# Redesigning a small helical binder for a phage tail assembly protein

The target is a phage tail assembly protein from Enterobacterales, one of the proteins that help build the tail of a bacterial virus. The sequence used here may be a single domain of it.

Target sequence: MEKHALLYGVKVGDKVHTDFMVRIPVVRDTIEALRLTDEACGTTEGAAAGMYYRVAVMAQAITALGDLPKEAITPELLLDELNDDDFDIIDAQIEAIKKKRMDSNSSSAVTEPSSSPSDGTASASSKSAE

The site is mostly helical. V27, R28, T30, I31, L34, R35 and D38 lie in helices, as do G50, Y53 and V57, while G42, T44 and E45 sit in loops. It offers greasy patches around I31 and L34, an aromatic ring at Y53, and charges of both signs: R28 and R35 are positive, D38 and E45 negative.

The binder is a 78-residue minibinder.

Starting sequence: SASRRENPRAWARIRSMIKSMLRLMRSDYYGLSPEYVDYGLLSNPEVRRVMIDILESKGYDREMIEEAIDELREEAKQ

Backbone model:
């Protein structure tokens, strides 16, 4: 798990929190975000609900934000205190993790079948270290 | 069902809301198609539960909601 930095950070009280860690959201995160959105917006439809939902999924996916307790990382905090540029930074990191997982799960190495050894997918140490 | 024939507005509304929620659940941060509807999510019982709960809280009939979920799942297989 790798720490990353926000550009502006999130202000809570007198402190600005700039380091974060994320994970890939799972379906349970999207279920919770849907429920939170309906509760907060009174609907799951429309642009405002759509933005709330995206922010709620992100709040679930953030595993660390500065030294905030996890319970403080709420959709409302992000809506009120997270700059647009920083939202994009977090979003891009989630996508980068998804891409790394997808690449490491892929068995295809080349266009023509069987030109790569099938063992190429079993051990990462036999790949680029060589 | 007889309920969907007697309440065509509610039926249409339930289906529309289910599709909207499915679309929302798959609105990836960098997705290019905001119109994508992942009907496969309806196979997840927790997804079905939250959608039923949301729609019931708005006054829709549970049996009609469940029927709409089932029908949308079947339509997606075609």
């Amino acid at each position: 798990m790798e720490k990353h930095a926000l550009l502006y950070g999130v202000k809570v009280g007198d402190k600005v929190h700039t380091d974060f860690m994320v994970r890939i959201p799972v379906v349970r995160d999207t279920i919770e975000a849907l429920r939170l959105t309906d509760e907060a917006c009174g609907t799951t439809e429309g642009a405002a609900a759509g933005m709330y939902y995206r922010v709620a999924v992100m709040a679930q996916a953030i595993t660390a934000l500065g030294d905030l307790p996890k319970e403080a990382i709420t959709p409302e905090l992000l809506l009120d205190e997270l700059n647009d540029d920083d939202f994009d930074i977090i979003d891009a990191q989630i996508e980068a993790i998804k891409k790394k997982r997808m690449d490491s799960n892929s068995s295809s190495a080349v266009t023509e079948p069987s030109s790569s050894p099938s063992d190429g997918t079993a051990s990462a140490s036999s790949k680029s270290a060589e | 069902s007889a309920s969907r024939r007697e309440n065509p507005r509610a039926w249409a509304r339930i289906r529309s809301m289910i599709k909207s929620m499915l679309r929302l659940m798959r609105s990836d941060y960098y997705g290019l198609s905001p119109e994508y509807v992942d009907y496969g999510l309806l196979s997840n019982p927790e997804v079905r539960r939250v959608m039923i709960d949301i729609l019931e809280s708005k006054g829709y009939d549970r049996e009609m909601i469940e029927e709409a979920i089932d029908e949308l799942r079947e339509e997606a297989k075609q």

Its helix 2 and helix 4 made most of the modelled contacts. On helix 2, R13 formed a salt bridge with the target's E45, while M21, L24 and M25 covered L34, T44, Y53, T30 and I31. On helix 4, E46 paired with R28, K58 with D38, and V47, V50 and I54 lay against I31, L34, R35 and D38.

Both the structures and the verdicts below were computed, not measured in a lab. Each design was compared with the current lead, which at first was the starting sequence.

## S20→M + L24→I

Both mutations are on helix 2. S20 lightly touched the target's T44 and E45, and L24 packed against Y53. Predicted affinity fell sharply, and the lead stayed as it was. The model gave no dependable placement for either new side chain, so the contacts can't explain the drop or divide the blame.

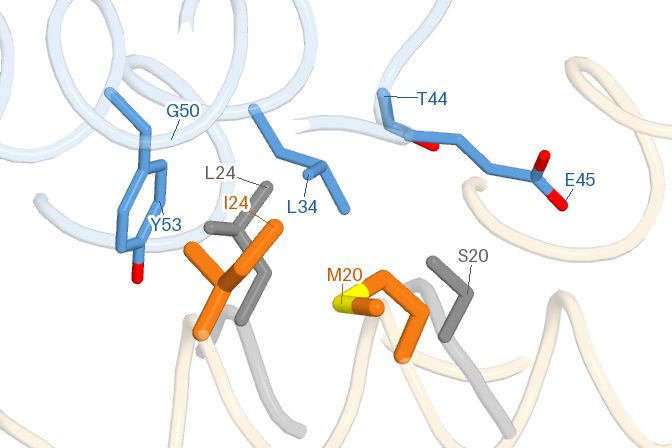
S20→M and L24→I near target residues T44, E45 and Y53, with old side chains in gray, new ones in orange and the target in blue. In every panel, a dashed line is a polar contact in that particular model; the text follows the consensus of the predictions, so the two can differ.

## L55→V

L55, on helix 4, had no lasting contact with the target. Trimming it to valine was predicted to be neutral, and the lead was kept. V55 made no steady contact either. Small shifts among its neighbors came with no net change, which fits a position off the interface.

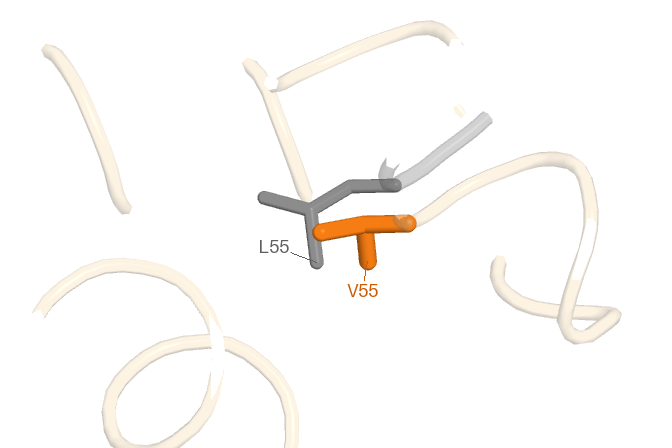
L55→V, with no target residue close enough to be drawn.

## L41→M

L41, on helix 3, packed against the target's V27. The mutation was computed to be neutral, so the lead did not change. M41 kept the V27 contact, probably because one flexible greasy side chain can stand in for another here.

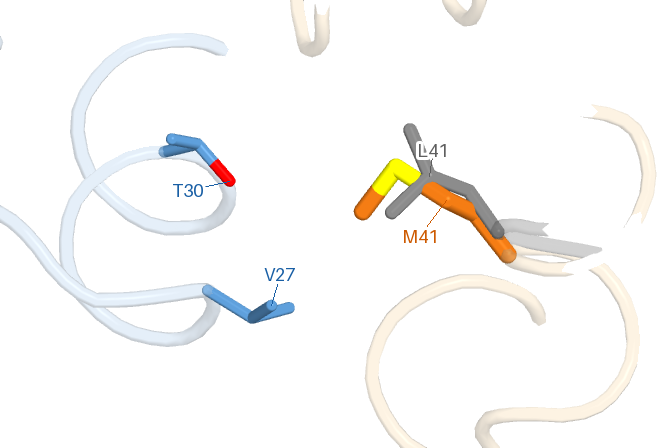
L41→M beside target residues V27 and T30.

## Y29→R

Y29 sits in the loop after helix 2, where it packed against the target's V57. Arginine there was predicted to make no real difference, and the lead stood. R29 found no steady partner, so the lost V57 contact was probably worth little.

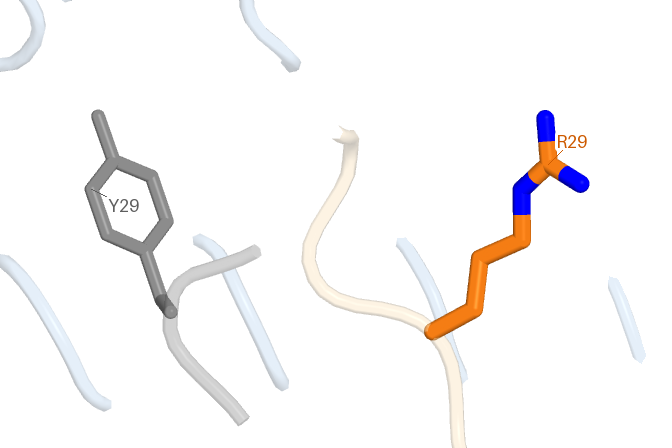
Y29→R, with the old binder laid onto the new pose and no target residue close enough to be drawn.

## V50→T + K58→N

Both residues are on helix 4. V50 packed on I31 and R35, while K58 made a salt bridge with D38 and a hydrogen bond to the backbone of G42. Together the mutations were predicted to destabilize the complex, and the lead was retained. T50 kept only I31, and N58 just grazed D38 and G42. Asparagine has no charge to offer D38, a likely part of the cost, though the pair can't be separated.

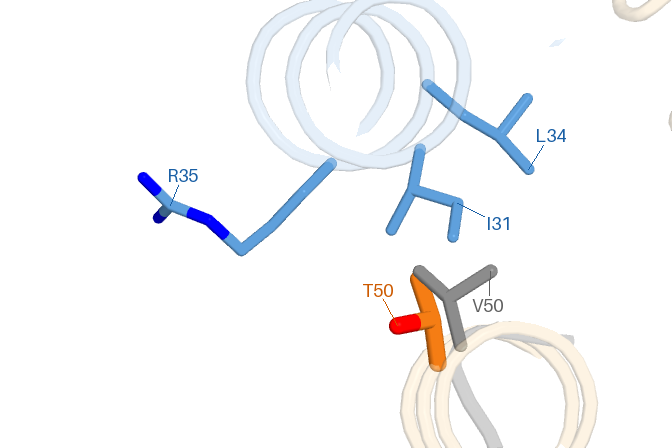
V50→T near target residues I31, L34 and R35.

## L24→I

Here the helix 2 mutation at L24, the residue packed on Y53, was tried alone. It was computed to be unfavorable, and the lead held. I24 still met Y53 and even added G50, so the contacts don't account for the loss. Isoleucine's different branching may simply fit less well.

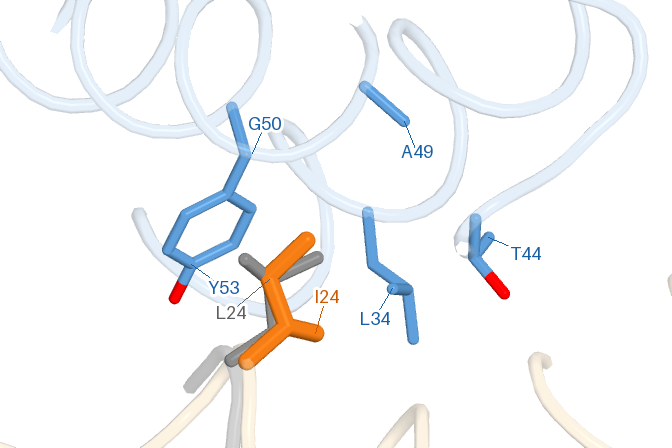
L24→I near target residues T44, G50 and Y53.

## S16→Y

S16, on helix 2, lay at the edge of the target's E45 with only slight contact. Predicted affinity fell with tyrosine, leaving the lead in place. Y16 touched E45 no more firmly than serine had, so the added bulk seems to have bought nothing.

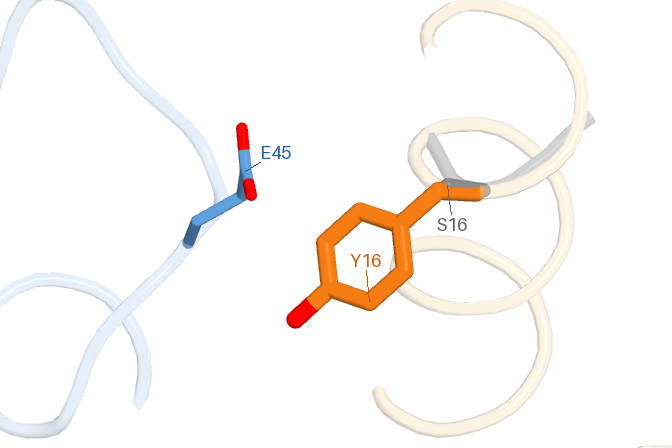
S16→Y beside target residue E45.

## R13→F + S16→I

These helix 2 residues both faced E45, R13 through a salt bridge and S16 through a light touch. The double mutation was predicted to be strongly deleterious, and the lead was unchanged. Neither new side chain held a steady contact, although the binder's D53 gained a salt bridge with the target's R35. Greasy side chains can't answer E45's charge, which probably contributed, but the two effects remain tangled.

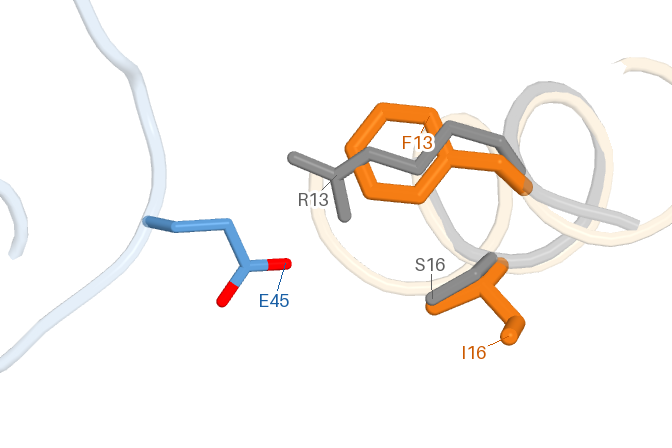
R13→F and S16→I near target residue E45.

## R13→E + E46→I

R13, on helix 2, was paired with the target's E45, and E46, on helix 4, with R28. Predicted affinity dropped steeply, so the lead stayed. E13 had no steady contact, I46 packed on I31, and the whole pose shifted. New contacts to T44 and Y53 did not make up for it. Losing two salt bridges at once is a plausible reason, with no way to weigh one against the other.

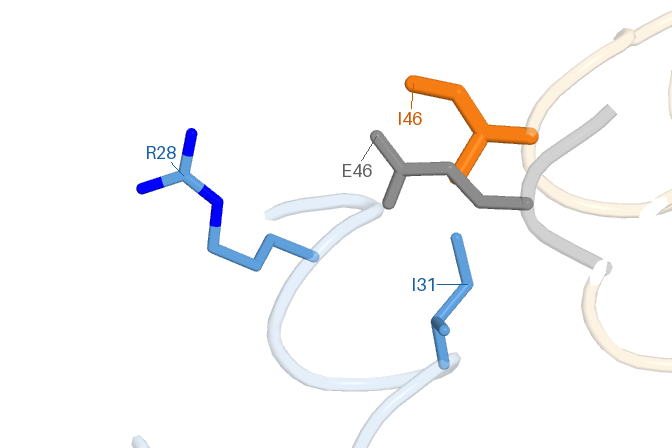
E46→I near target residues R28 and I31.

## M17→Q + M64→E

M17, on helix 2, only brushed the target's E45, and M64, on helix 5, had no steady target contact. The pair was computed to be unfavorable, and the lead was not replaced. Both positions touched the target just as they had before, so the contacts offer no explanation.

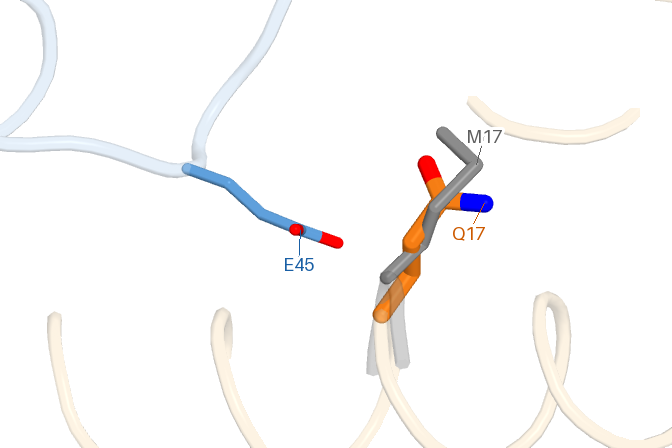
M17→Q beside target residue E45.

## E46→R

This mutation reversed the charge at E46, the helix 4 residue bridged to the target's R28. It was predicted to destabilize the complex, and the lead remained. The pose moved, and R46 was left with a faint contact to I31. Two positive charges repel, which is probably why arginine could not replace glutamate opposite R28.

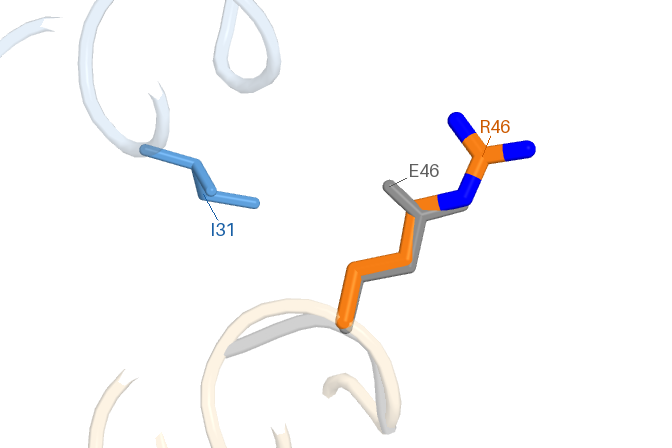
E46→R near target residue I31, with the old binder laid onto the new pose.

## Y30→P

Y30, in the loop after helix 2, made only slight contact with the target's E95. Proline was predicted to be beneficial, and this design became the current lead. P30 itself touched nothing steadily, but the pose shifted: S16 now hydrogen-bonded to E45 and S20 to T44, and L24 reached T44. In exchange, M25 lost L34 and L41 lost V27. Proline is rigid, so it may have helped by steadying the loop rather than by contact.

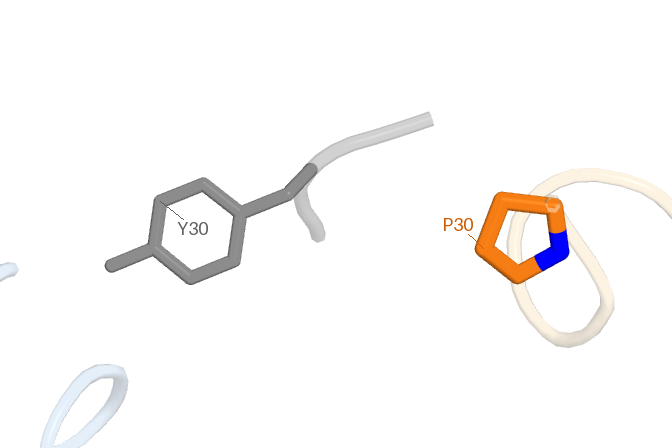
Y30→P, with the old binder laid onto the new pose and no target residue close enough to be drawn.

## M21→W + N44→F

M21, on helix 2, packed on L34 and T44, and N44, in a loop, lightly touched V27. Both became large aromatics. Predicted affinity fell heavily, and the Y30→P lead was kept. W21 held its old contacts and added a hydrogen bond to T44, while F44 packed on V27. But the pose shifted, and S16, S20 and L24 lost the contacts that had come with P30. The extra bulk may have forced that shift, through either residue or both.

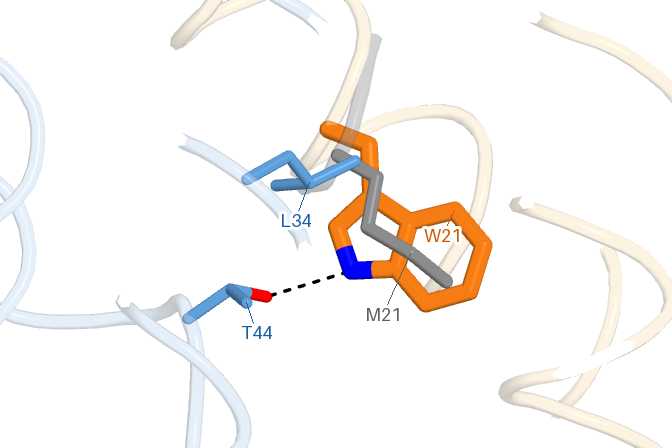
M21→W near target residues L34 and T44.

## M21→L + L24→F

Both sit on helix 2: M21 against L34 and T44, L24 against T44 and Y53. The pair was computed to be highly unfavorable, and the lead stayed put. L21 lost L34, while F24 spread over T44, A49, G50 and Y53. More contact did not mean a better prediction. The larger ring may have crowded the site, but the contacts alone don't settle it.

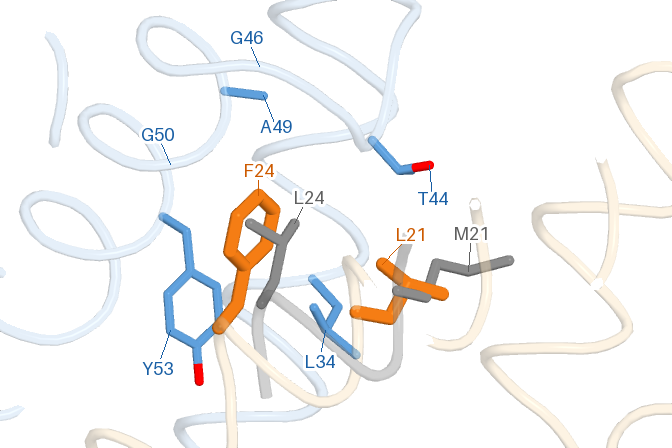
M21→L and L24→F near target residues L34, T44, G50 and Y53.

## S16→E + M25→L

S16, on helix 2, hydrogen-bonded to the target's E45, and M25, on the same helix, packed on T30 and I31. Together the mutations were predicted to stabilize the complex, and the design became the new lead. L25 gave up I31 for L34 and Y53, a greasy match that may have helped. E16, however, put a negative charge near the negative E45, which would normally cost something. The contacts don't show why the pair gained, or which mutation was responsible.

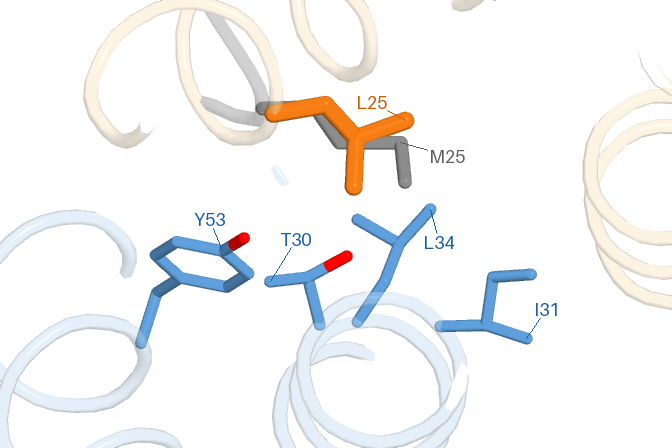
M25→L near target residues T30, I31, L34 and Y53.

## S27→T + L32→Q

S27, near the end of helix 2, lightly touched the target's Y53, and L32, in the following loop, had no steady contact. The pair was predicted to be neutral, and the lead was unchanged. T27 kept the same light touch, and Q32 only grazed the target's S115, in keeping with positions at the margin.

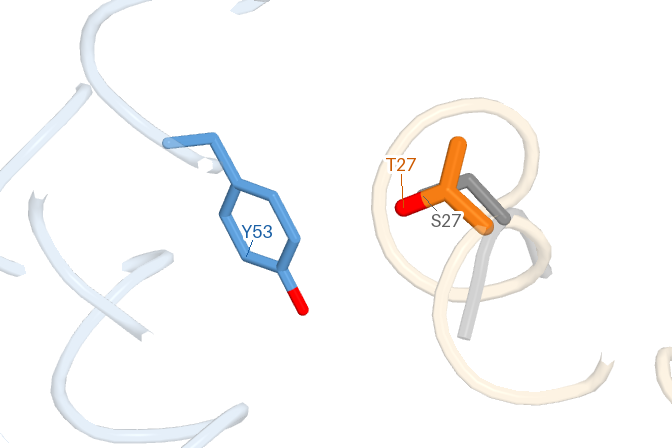
S27→T near target residue Y53, with the old binder laid onto the new pose.

## S20→V

S20, on helix 2, hydrogen-bonded to the target's T44 and packed on E45. Predicted affinity fell with valine, and the lead was retained. V20 still packed on both residues, but it has no hydroxyl, so the hydrogen bond was gone. That is the likeliest reason, though the binder's D28 also lost its packing on Y53.

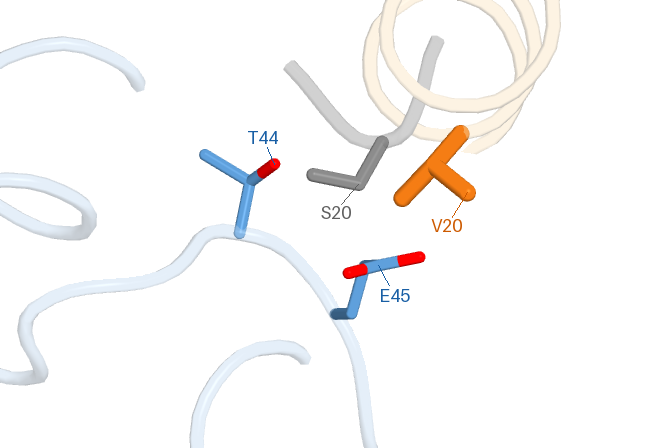
S20→V near target residues T44 and E45.

## I52→T

I52, on helix 4, had no steady target contact. The mutation was computed to be neutral, and the lead stood. T52 made no steady contact either, and although the pose shifted, the prediction hardly moved.

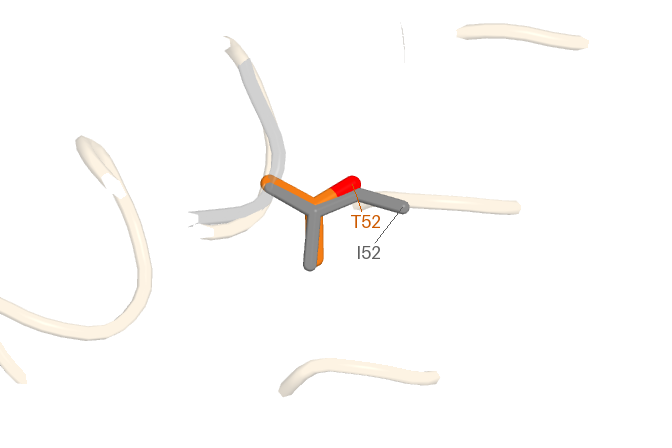
I52→T, with the old binder laid onto the new pose and no target residue close enough to be drawn.

## L25→F

L25, on helix 2, packed on the target's T30, L34 and Y53. Phenylalanine was predicted to be neutral, so the lead was kept. F25 held T30 and L34 and exchanged Y53 for I31. This patch seems to accept greasy side chains of differing shape.

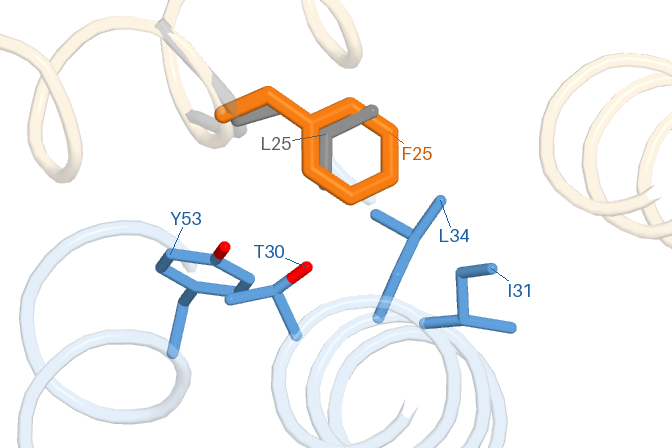
L25→F near target residues T30, I31, L34 and Y53, with the old binder laid onto the new pose.

## The best design

The best design carries Y30→P, S16→E and M25→L. Its predicted affinity is far above that of the starting sequence, and its modelled interface is confident.

Final sequence: SASRRENPRAWARIREMIKSMLRLLRSDYPGLSPEYVDYGLLSNPEVRRVMIDILESKGYDREMIEEAIDELREEAKQ

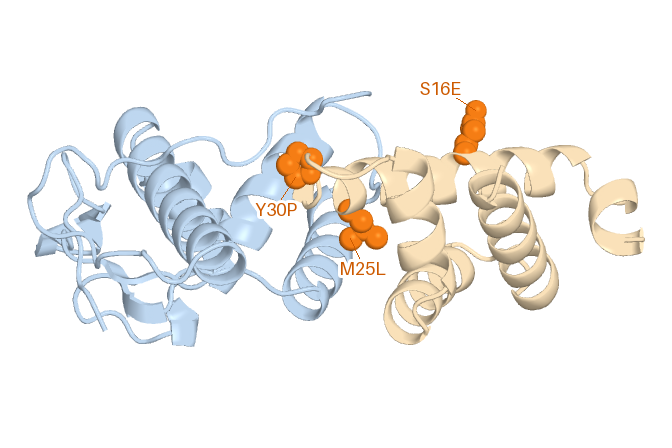
The whole final complex, with the target in pale blue, the binder in pale orange and the side chains that differ from the start as orange spheres.

## What this target wants from a binder

The predictions favor a binder whose helices 2 and 4 present greasy side chains framed by well-matched charges.

On helix 4, position 46 should be acidic to meet R28: arginine alone was unfavorable, and isoleucine fell in a pair. On helix 2, a positive residue at 13 suits E45, though both replacements were tested only alongside other mutations. K58, facing D38 and G42, also looks worth keeping, with the same caution.

Position 20 favors a small side chain with a hydroxyl for T44. Valine alone was worse, and methionine did badly in a pair. Position 24 favors leucine against T44 and Y53. Isoleucine alone was worse, and phenylalanine fell in a pair. Methionine at 21 is the safest choice, since tryptophan and leucine both appeared in pairs that dropped sharply. Position 25 is more forgiving: leucine and phenylalanine were predicted to be equivalent. V47, V50 and I54 supply the greasy face of helix 4 toward I31 and L34, but V50 was changed only in a pair and the other two never were.

Proline at 30 was favorable by itself, a reminder that a residue can matter without touching the target. Glutamate at 16 arrived with a gain but remains unexplained, so it is no general license to place negative charge near E45. Tyrosine there was unfavorable in the starting design.

What to avoid is reversing the charge opposite R28, giving up the hydroxyl near T44, and adding bulk in the hope that more contact will raise predicted affinity. Positions 29, 41, 52 and 55 tolerated the single changes tried, which makes them reasonable places to adjust other properties.